# Side-chain swaps in a nanobody against a Shewanella STAS/SEC14 protein

The target is a STAS/SEC14 domain-containing protein from Shewanella, and the sequence used may be a single domain of it. The site centres on a helix and the loop that follows it.

Target sequence: MLMLLNEFSDNIVAVRLTNTVDSEDITSLLAEVQQRLQRYASVRIWYEFDKDFTSMTLGSLWEEATLSLFHLTDISRVVIISASEHSTGVANALAIMMPCQVEVFNAEQKTQARQWLVSDDKD

Starting nanobody: QVQLQESGGGLVEAGGSLRLSCLGSGLTVSSSLMGWFRQAPGKEREFVASITPRDGTTNYADSVKGRFTISRDNAKNTVYLQMSSLKPEDTAVYYCAGRSGSRRPVWGQGTQVTVSS

Structure prediction before any mutation:
């Protein structure tokens, strides 16, 4: 299950991932990113894995991130918050798939993660 | 040109072992986030194992923990997947993938692993 969070400025799409995240959830996320790109030159993403997270569909996200829906600069920065050893493996898989800067943090590093995500540092 | 090339796939009996290799070209595996993925017929690609740049922290899918080991040989610029106690459900095309910093990920062409009962 994928839930939108309202914690950041409108150019940041933030989501919490619980239980099973399927292709429909991923499609909804990509649609949200695409809608924000109508208003912003680039979007940043915050992925927050909950302790209840079990699995995520990665194939569809990989294809859309690399092939046709996004230009190289459309997603400029990604933060991934891992809640467990289980979600750390999925977090690393997601990090391999993204075409932009990605940082993986644990749940205790959220303050650092927020600062990194909103900073103006380039490449 | 940046490339990853898998090798070592094949047919093996259940309970057997197999080692996959992933040779990097134009990408330095010791400084890259490297991983193994697999895709069985009619299924989505799934995560198997990863190894982080520099400190080499490893992570595994629950389905392979205790049976599979990811490792690397920095002198050979190669990542390995040692598979033991293989099961028919491990049958898949295995892909190596990696990314260096913020660069786009690179994927190999895949190598078939078939585990017979």
């Amino acid at each position: 299950m994928l839930m939108l969070l309202n914690e950041f400025s409108d150019n940041i799409v933030a989501v919490r991932l619980t239980n099973t995240v399927d292709s429909e959830d991923i499609t909804s996320l990509l649609a949200e990113v695409q809608q924000r790109l109508q208003r912003y030159a680039s979007v940043r993403i915050w992925y927050e894995f909950d302790k209840d997270f079990t699995s995520m569909t990665l194939g569809s996200l990989w294809e859309e991130a690399t092939l046709s829906l996004f230009h190289l600069t459309d997603i400029s920065r990604v933060v991934i918050i891992s809640a467990s050893e289980h979600s750390t493996g999925v977090a690393n898989a997601l990090a391999i798939m993204m075409p932009c800067q990605v940082e993986v943090f644990n749940a205790e590093q959220k303050t650092q993660a927020r600062q990194w995500l909103v900073s103006d540092d380039k490449d | 040109q940046v490339q990853l090339q898998e090798s070592g796939g094949g047919l093996v009996e259940a309970g057997g072992s197999l080692r996959l290799s992933c040779l990097g070209s134009g990408l330095t595996v010791s400084s890259s986030l490297m991983g193994w993925f697999r895709q069985a017929p009619g299924k989505e690609r799934e995560f198997v194992a990863s190894i982080t740049p520099r400190d080499g922290t490893t992570n595994y899918a629950d389905s392979v923990k205790g049976r599979f080991t990811i490792s690397r040989d920095n002198a050979k610029n190669t990542v390995y997947l040692q598979m033991s106690s293989l099961k028919p459900e491990d049958t898949a095309v295995y892909y190596c993938a990696g990314r260096s910093g913020s660069r786009r990920p690179v994927w190999g062409q895949g190598t078939q692993v078939t585990v017979s009962s």

All structures and outcomes here come from computation, and none is measured by experiment. Residues are numbered sequentially along each chain, without an antibody numbering scheme.

The site's helix includes target E85 to M97, and the loop runs from M98 to Q101. Every swap is in the nanobody, and the residues it is said to contact are the target's. Each mutant is built from and compared with the template, the best design so far.

## 1. R99Y

R99, in CDR3, hydrogen-bonds to the backbone of A95, M98 and C100 and rests against A95 and V102. Is predicted binding gained or reduced with R99Y?

Result: Reduced. The mutant cannot be placed reliably on the target. Arginine can donate hydrogen bonds to several carbonyls exposed at a helix end, which tyrosine's lone hydroxyl probably cannot match.

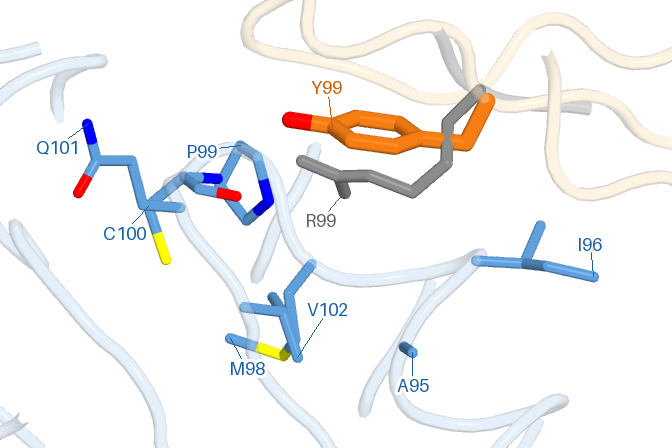
R99Y overlaid on the template's pose near target A95, M98 and C100, with the old side chain gray, the new one orange and target residues blue. The close-ups each come from a single predicted structure, whose polar contacts are dashed; the discussion ignores those that don't recur across predictions.

## 2. G35S and G98S

G35 in CDR1 and G98 in CDR3 both graze I96. By your best estimate, do serines here strengthen, weaken or preserve binding?

Result: They weaken it, by this estimate, and the pose becomes uncertain. One or both glycines may leave room that I96 needs.

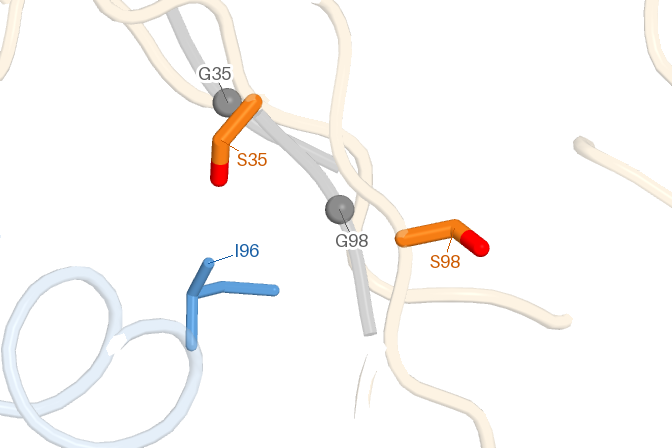
G35S and G98S beside target I96.

## 3. G35N and N59I

G35 lies at the edge of I96, and N59 in CDR2 sits against G89. Is predicted binding preserved with G35N and N59I?

Result: No, it is reduced, with no dependable pose. Asparagine may crowd I96, though the isoleucine could also be responsible.

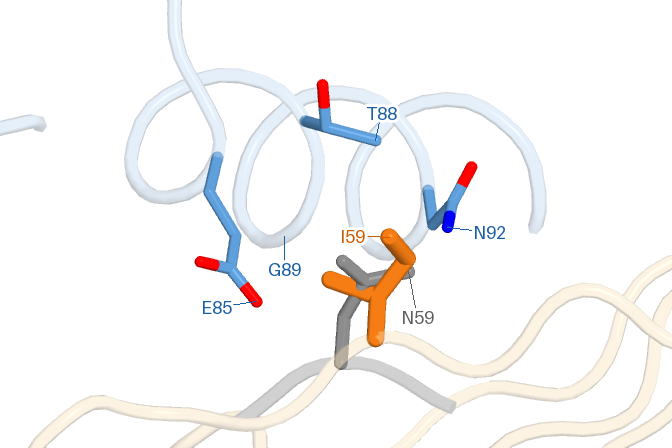
N59I with target E85, T88, G89 and N92.

## 4. L33G, N59S and R99D

L33 in CDR1 contacts N92 and I96, N59 meets G89, and R99 bonds to the backbone at the helix end. Going by predicted binding, keep or toss these swaps?

Result: Toss; predicted binding worsens. No convincing complex emerges. Glycine removes a hydrophobic contact and aspartate faces carbonyl oxygens with a negative charge, so either could be costly.

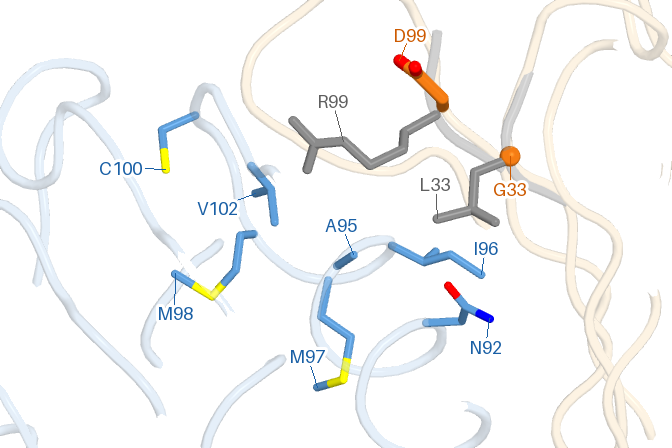
R99D and L33G overlaid on the template's pose near target N92, A95, I96, M98 and C100.

## 5. A97V, G98V and P105I

In CDR3, A97 and G98 brush I96, while P105 lies against I96 and M98. What is your call on these swaps: keep, cut or indifferent?

Result: Cut; modelled binding worsens and the pose is unresolved. Branched side chains may overfill the space around I96, and losing proline may loosen the loop.

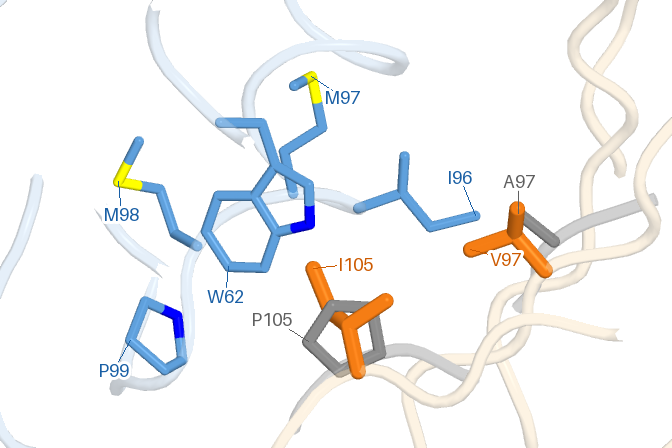
P105I and A97V near target I96, M97, M98 and P99.

## 6. S50T

S50 in CDR2 only just reaches N92. Can the S50T mutant out-bind the template in the prediction?

Result: Yes, by a large predicted margin, and it becomes the template. T50 sits against N92, and elsewhere framework R45 gains a salt bridge with target E63. Threonine keeps the hydroxyl and adds a methyl group, which plausibly fills a small gap and steadies the nanobody on the helix.

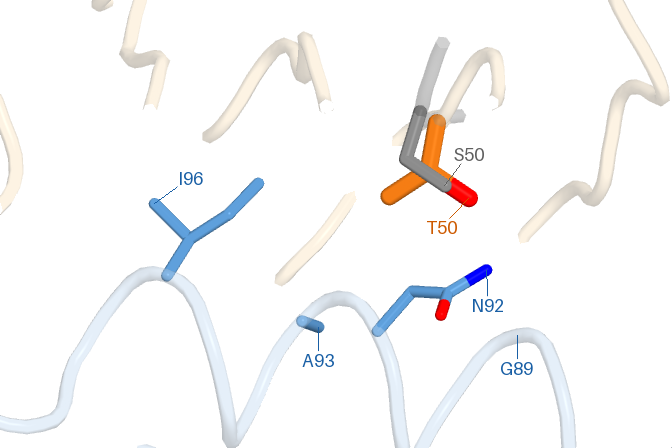
S50T with target G89, N92, A93 and I96.

## 7. M34Y, N59T and R99W

M34 in CDR1 grazes I96. N59 now hydrogen-bonds to the E85 backbone as well as meeting G89, and R99 retains its backbone bonds. Is predicted binding gained or reduced with these swaps?

Result: Greatly reduced, without a reliable pose. A second aromatic at 99 fits the idea that this position needs a flexible, positively charged donor, but the other swaps may contribute.

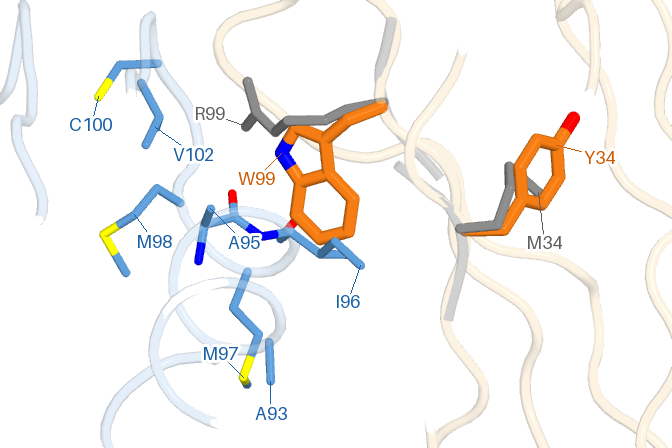
R99W and M34Y overlaid on the template's pose near target A95, I96, M98 and C100.

## 8. L33I, G35D and R99E

L33 contacts N92 and I96, G35 skims I96, and R99 bonds to the helix end. Would you estimate that these swaps strengthen, weaken or preserve binding?

Result: They weaken it sharply, by this estimate, and no pose is trustworthy. Glutamate cannot donate arginine's hydrogen bonds, and aspartate puts a charge beside hydrophobic I96. The effect of L33I cannot be separated from these.

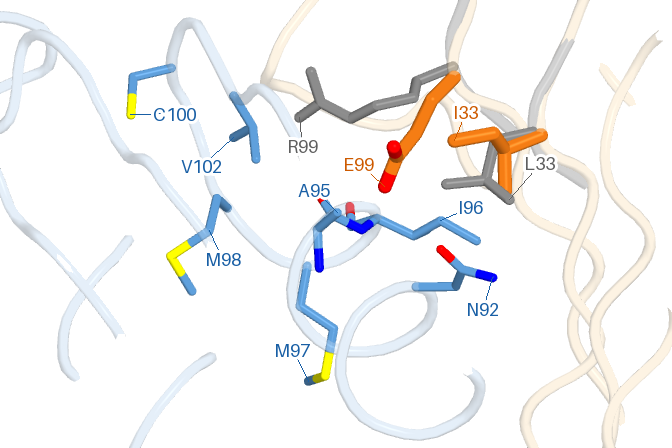
R99E and L33I overlaid on the template's pose near target N92, A95, I96, M98 and C100.

## 9. N59P

N59 bonds to the E85 backbone and rests on G89. Is predicted binding preserved in the N59P mutant?

Result: Yes, essentially preserved, and the template stays. Proline gives up the hydrogen bond but lies against both T88 and G89, apparently an even trade.

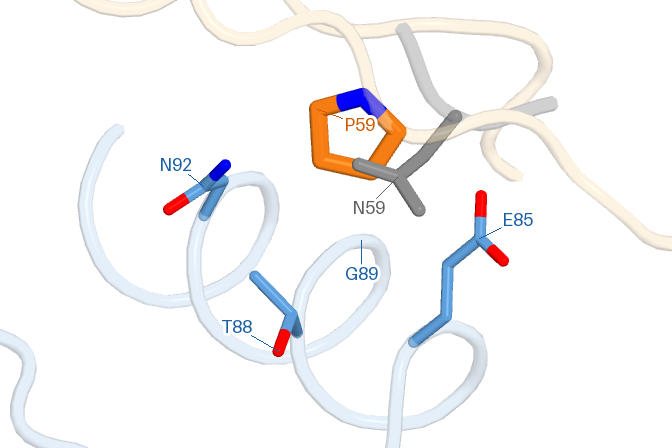
N59P with target E85, T88, G89 and N92.

## 10. N59P, R99K and R103L

N59 contacts E85 and G89, R99 bonds to the backbone of A95, M98 and C100, and R103 in CDR3 has no stable contact. On predicted binding, keep or toss these swaps?

Result: Keep; predicted binding improves, and all three enter the template. K99 makes the same backbone bonds and also touches I96, P59 meets T88 and G89, and L103 has no lasting contact. Lysine's ammonium group may suit the carbonyl cluster well. Since N59P alone is neutral, the gain probably involves R99K or R103L, but neither is isolated.

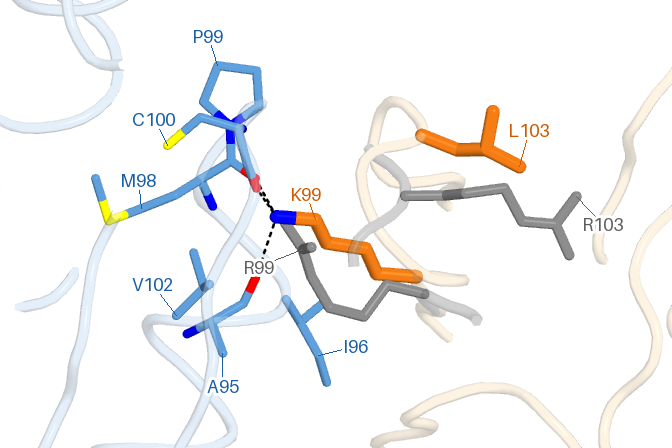
R99K and R103L near target A95, I96, M98, P99 and C100.

## 11. T52Y, A97M and P105V

T52 in CDR2 grazes N92, A97 grazes I96, and P105 now lies against I96, M97 and P99. Your call on these swaps: keep, cut or indifferent?

Result: Cut; modelled binding is far worse, and the placement is uncertain. As in mutant 5, position 97 grows and P105 is lost, so crowding or a changed loop shape is plausible. Tyrosine adds further bulk.

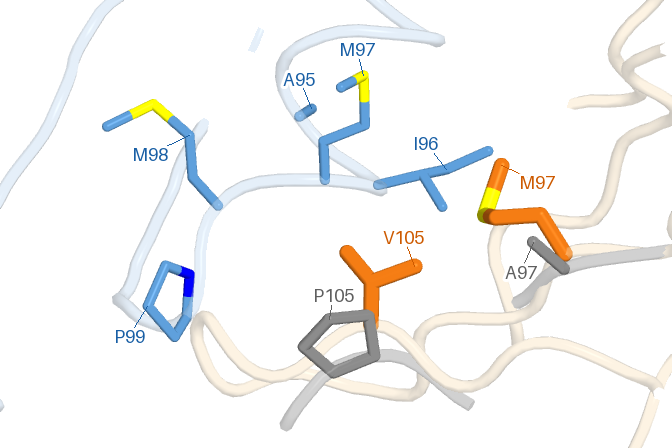
P105V and A97M overlaid on the template's pose near target I96, M97, M98 and P99.

## 12. T50S and K99R

T50 now both touches and hydrogen-bonds to N92, while K99 bonds to the helix end and meets I96. With both starting residues restored, can the mutant out-bind the template in the model?

Result: No, it is predicted to fall far short. S50 scarcely reaches N92, and R99 keeps the backbone bonds but touches V102 instead of I96. Framework E44 loses target G59 and S60, and CDR3's R104 loses L72, suggesting that the whole nanobody shifts. Mutant 6 points to T50S as a likely contributor.

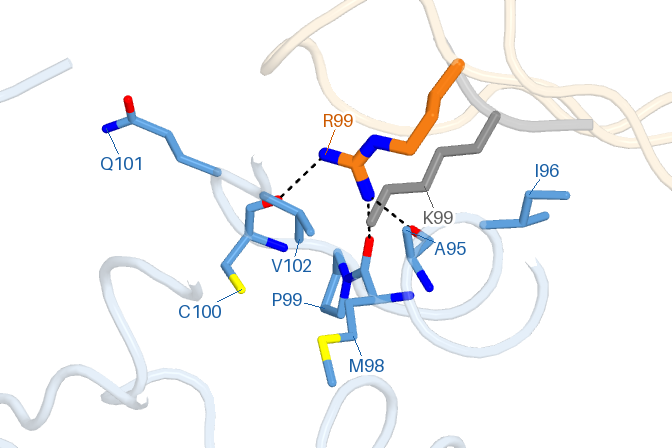
K99R with target A95, I96, M98, C100 and V102.

## 13. S100D and R104I

In CDR3, S100 has no stable contact and R104 lies against L72. Is predicted binding gained or reduced with S100D and R104I?

Result: Gained, and both swaps join the template. I104 keeps the L72 contact, D100 makes no lasting contact, and the nanobody's L103 now reaches Q101. Isoleucine may be a better neighbour for leucine, or the swaps may settle the loop; the contacts do not show which matters.

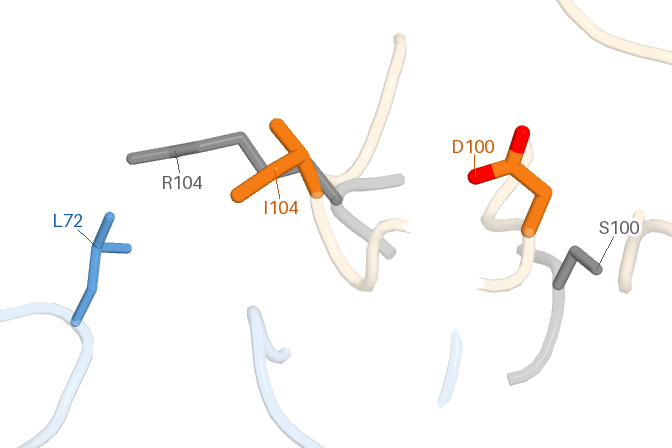
R104I and S100D with target L72.

## 14. L33F, T50L and K99R

L33 now contacts N92, A95 and I96, T50 bonds to N92, and K99 holds the helix end. What is your estimate: do these swaps strengthen, weaken or preserve binding?

Result: They weaken it greatly, by this estimate, leaving no credible pose. Arginine at 99 is compatible with a pose in earlier designs, so suspicion falls on the added bulk at 33 and 50 and the lost hydroxyl.

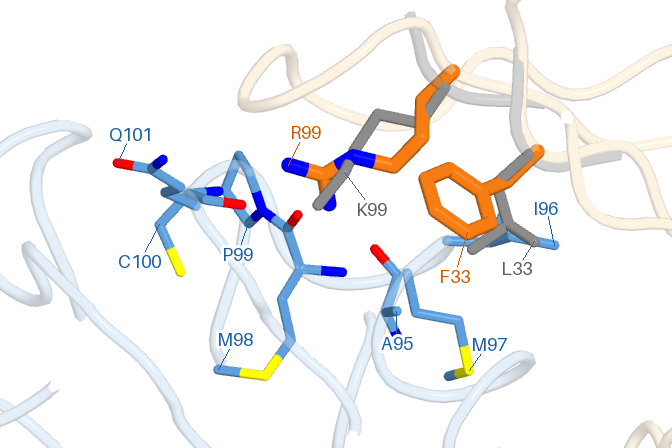
K99R and L33F overlaid on the template's pose near target A95, I96, M98 and C100.

## 15. K99M

K99 bonds to the backbone of A95, M98 and C100 and touches I96. Is predicted binding preserved in the K99M mutant?

Result: No, it is greatly reduced, and the mutant has no reliable placement. Methionine is long and flexible like lysine but lacks its charge and donor group. This single swap suggests that the charged tip matters more than hydrophobic contact.

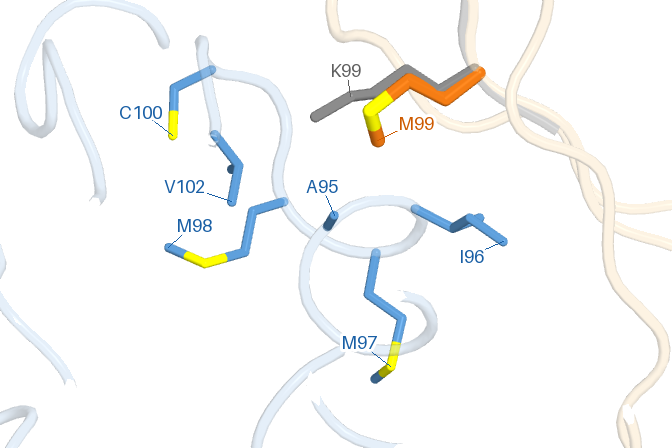
K99M overlaid on the template's pose near target A95, I96, M98 and C100.

## 16. T50S and G98R

T50 touches and bonds to N92, and G98 lies just within reach of I96. By predicted binding, keep or toss these swaps?

Result: Toss; predicted binding is far worse. S50 still touches and bonds to N92, while R98 finds no stable partner. Elsewhere, L33 loses A95, framework F47 loses V90 and I104 loses L72. The large arginine, the missing methyl group or both may disturb the fit.

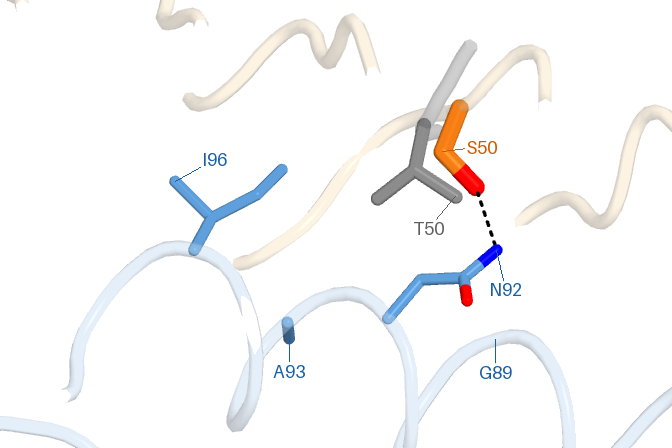
T50S with target G89, N92, A93 and I96.

## 17. T50Y and P105S

T50 bonds to N92, and P105 rests against I96, M97 and P99. Make a call on these swaps: keep, cut or indifferent?

Result: Cut; modelled binding drops steeply, with no settled pose. Tyrosine may be too large for the space by N92, and serine gives up proline's rigid, nonpolar ring.

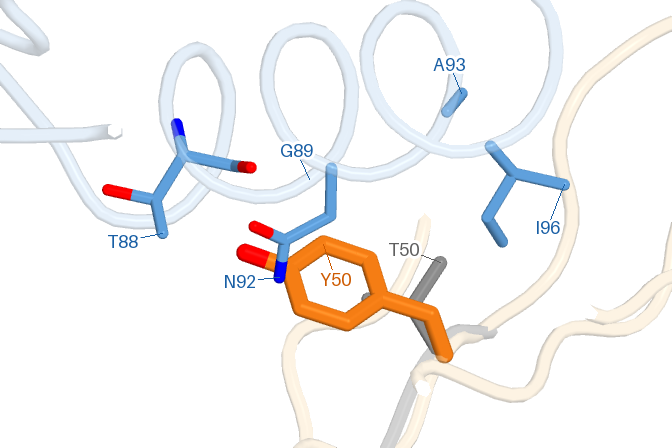
T50Y overlaid on the template's pose near target G89, N92, A93 and I96.

## 18. T58H and K99V

T58 in CDR2 skims E85, and K99 bonds to the helix end. Can the mutant with T58H and K99V out-bind the template in the prediction?

Result: No, it is predicted to fall far short, and its pose is uncertain. Valine cannot make lysine's hydrogen bonds. Given K99M, that could be explanation enough, leaving the histidine's effect unknown.

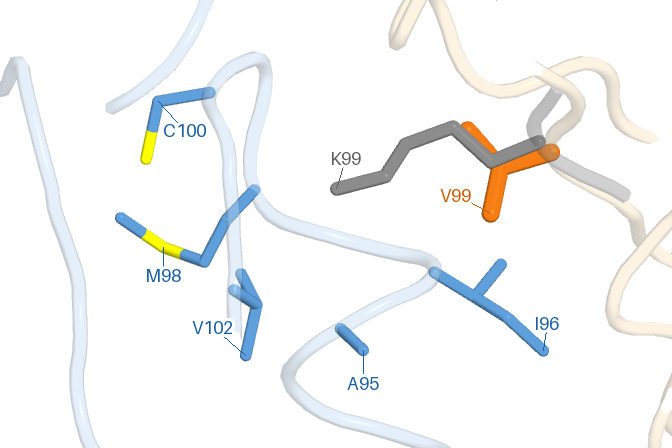
K99V with target A95, I96, M98 and C100.

## 19. P59S and I104P

P59 lies against T88 and G89, and I104 against L72. Is predicted binding gained or reduced with P59S and I104P?

Result: Neither; it is about unchanged, and the template stays. S59 only brushes T88, G89 and N92, and P104 grazes P99. K99 gains V102 and the nanobody's S102 gains Q101. Meanwhile framework K65 loses its salt bridge with E85, K99 its bond to A95 and L103 its contact with C100. The contacts do not readily explain the tie.

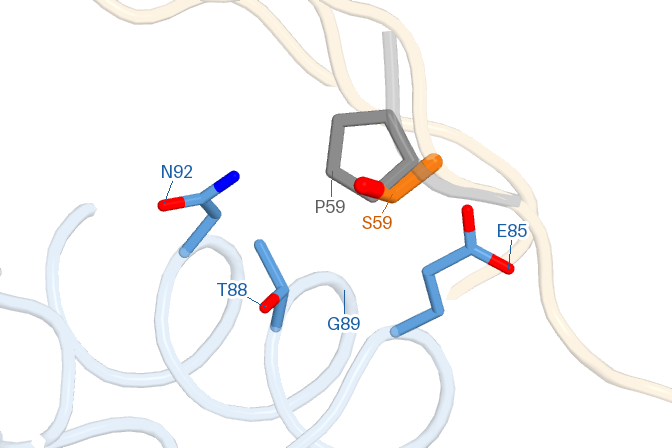
P59S with target E85, T88, G89 and N92.

## The final design

The best design is mutant 13, which carries S50T, N59P, R99K, S100D, R103L and R104I. Its interface is modelled with confidence, and it is predicted to bind far better than the starting nanobody.

Final nanobody: QVQLQESGGGLVEAGGSLRLSCLGSGLTVSSSLMGWFRQAPGKEREFVATITPRDGTTPYADSVKGRFTISRDNAKNTVYLQMSSLKPEDTAVYYCAGKDGSLIPVWGQGTQVTVSS

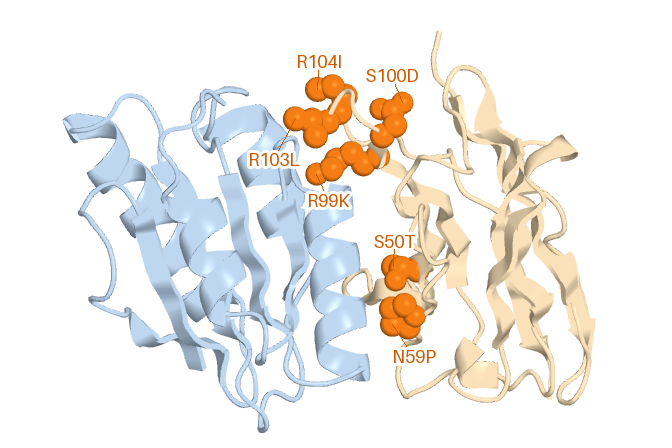
The final complex, with the target pale blue, the nanobody pale orange and side chains that differ from the start shown as orange spheres.

## What this target wants from a binder

The predictions favor a long, positively charged donor at nanobody position 99, facing the backbone of target A95, M98 and C100. Lysine and arginine both make these bonds, and the best design uses lysine. At position 50 they favor threonine, which fits against target N92 and hydrogen-bonds to it.

They also favor nonpolar cover for the helix. Nanobody L33, F37, P105 and W107 surround target I96 and M97, while F47 meets L58, G89, V90 and A93. At the edges, nanobody E44 bonds to the backbone of target G59 and S60, and K65 pairs with E85. Positions 59 and 104 appear more forgiving, accepting asparagine, proline or serine at 59 and arginine, isoleucine or proline at 104 in the combinations tried.

The predictions argue against aromatic, acidic or purely hydrophobic residues at 99. They also discourage enlarging G35, A97 or G98, putting bulky residues at 50 and replacing L33 or P105, although those warnings rest on mutants with several swaps at once.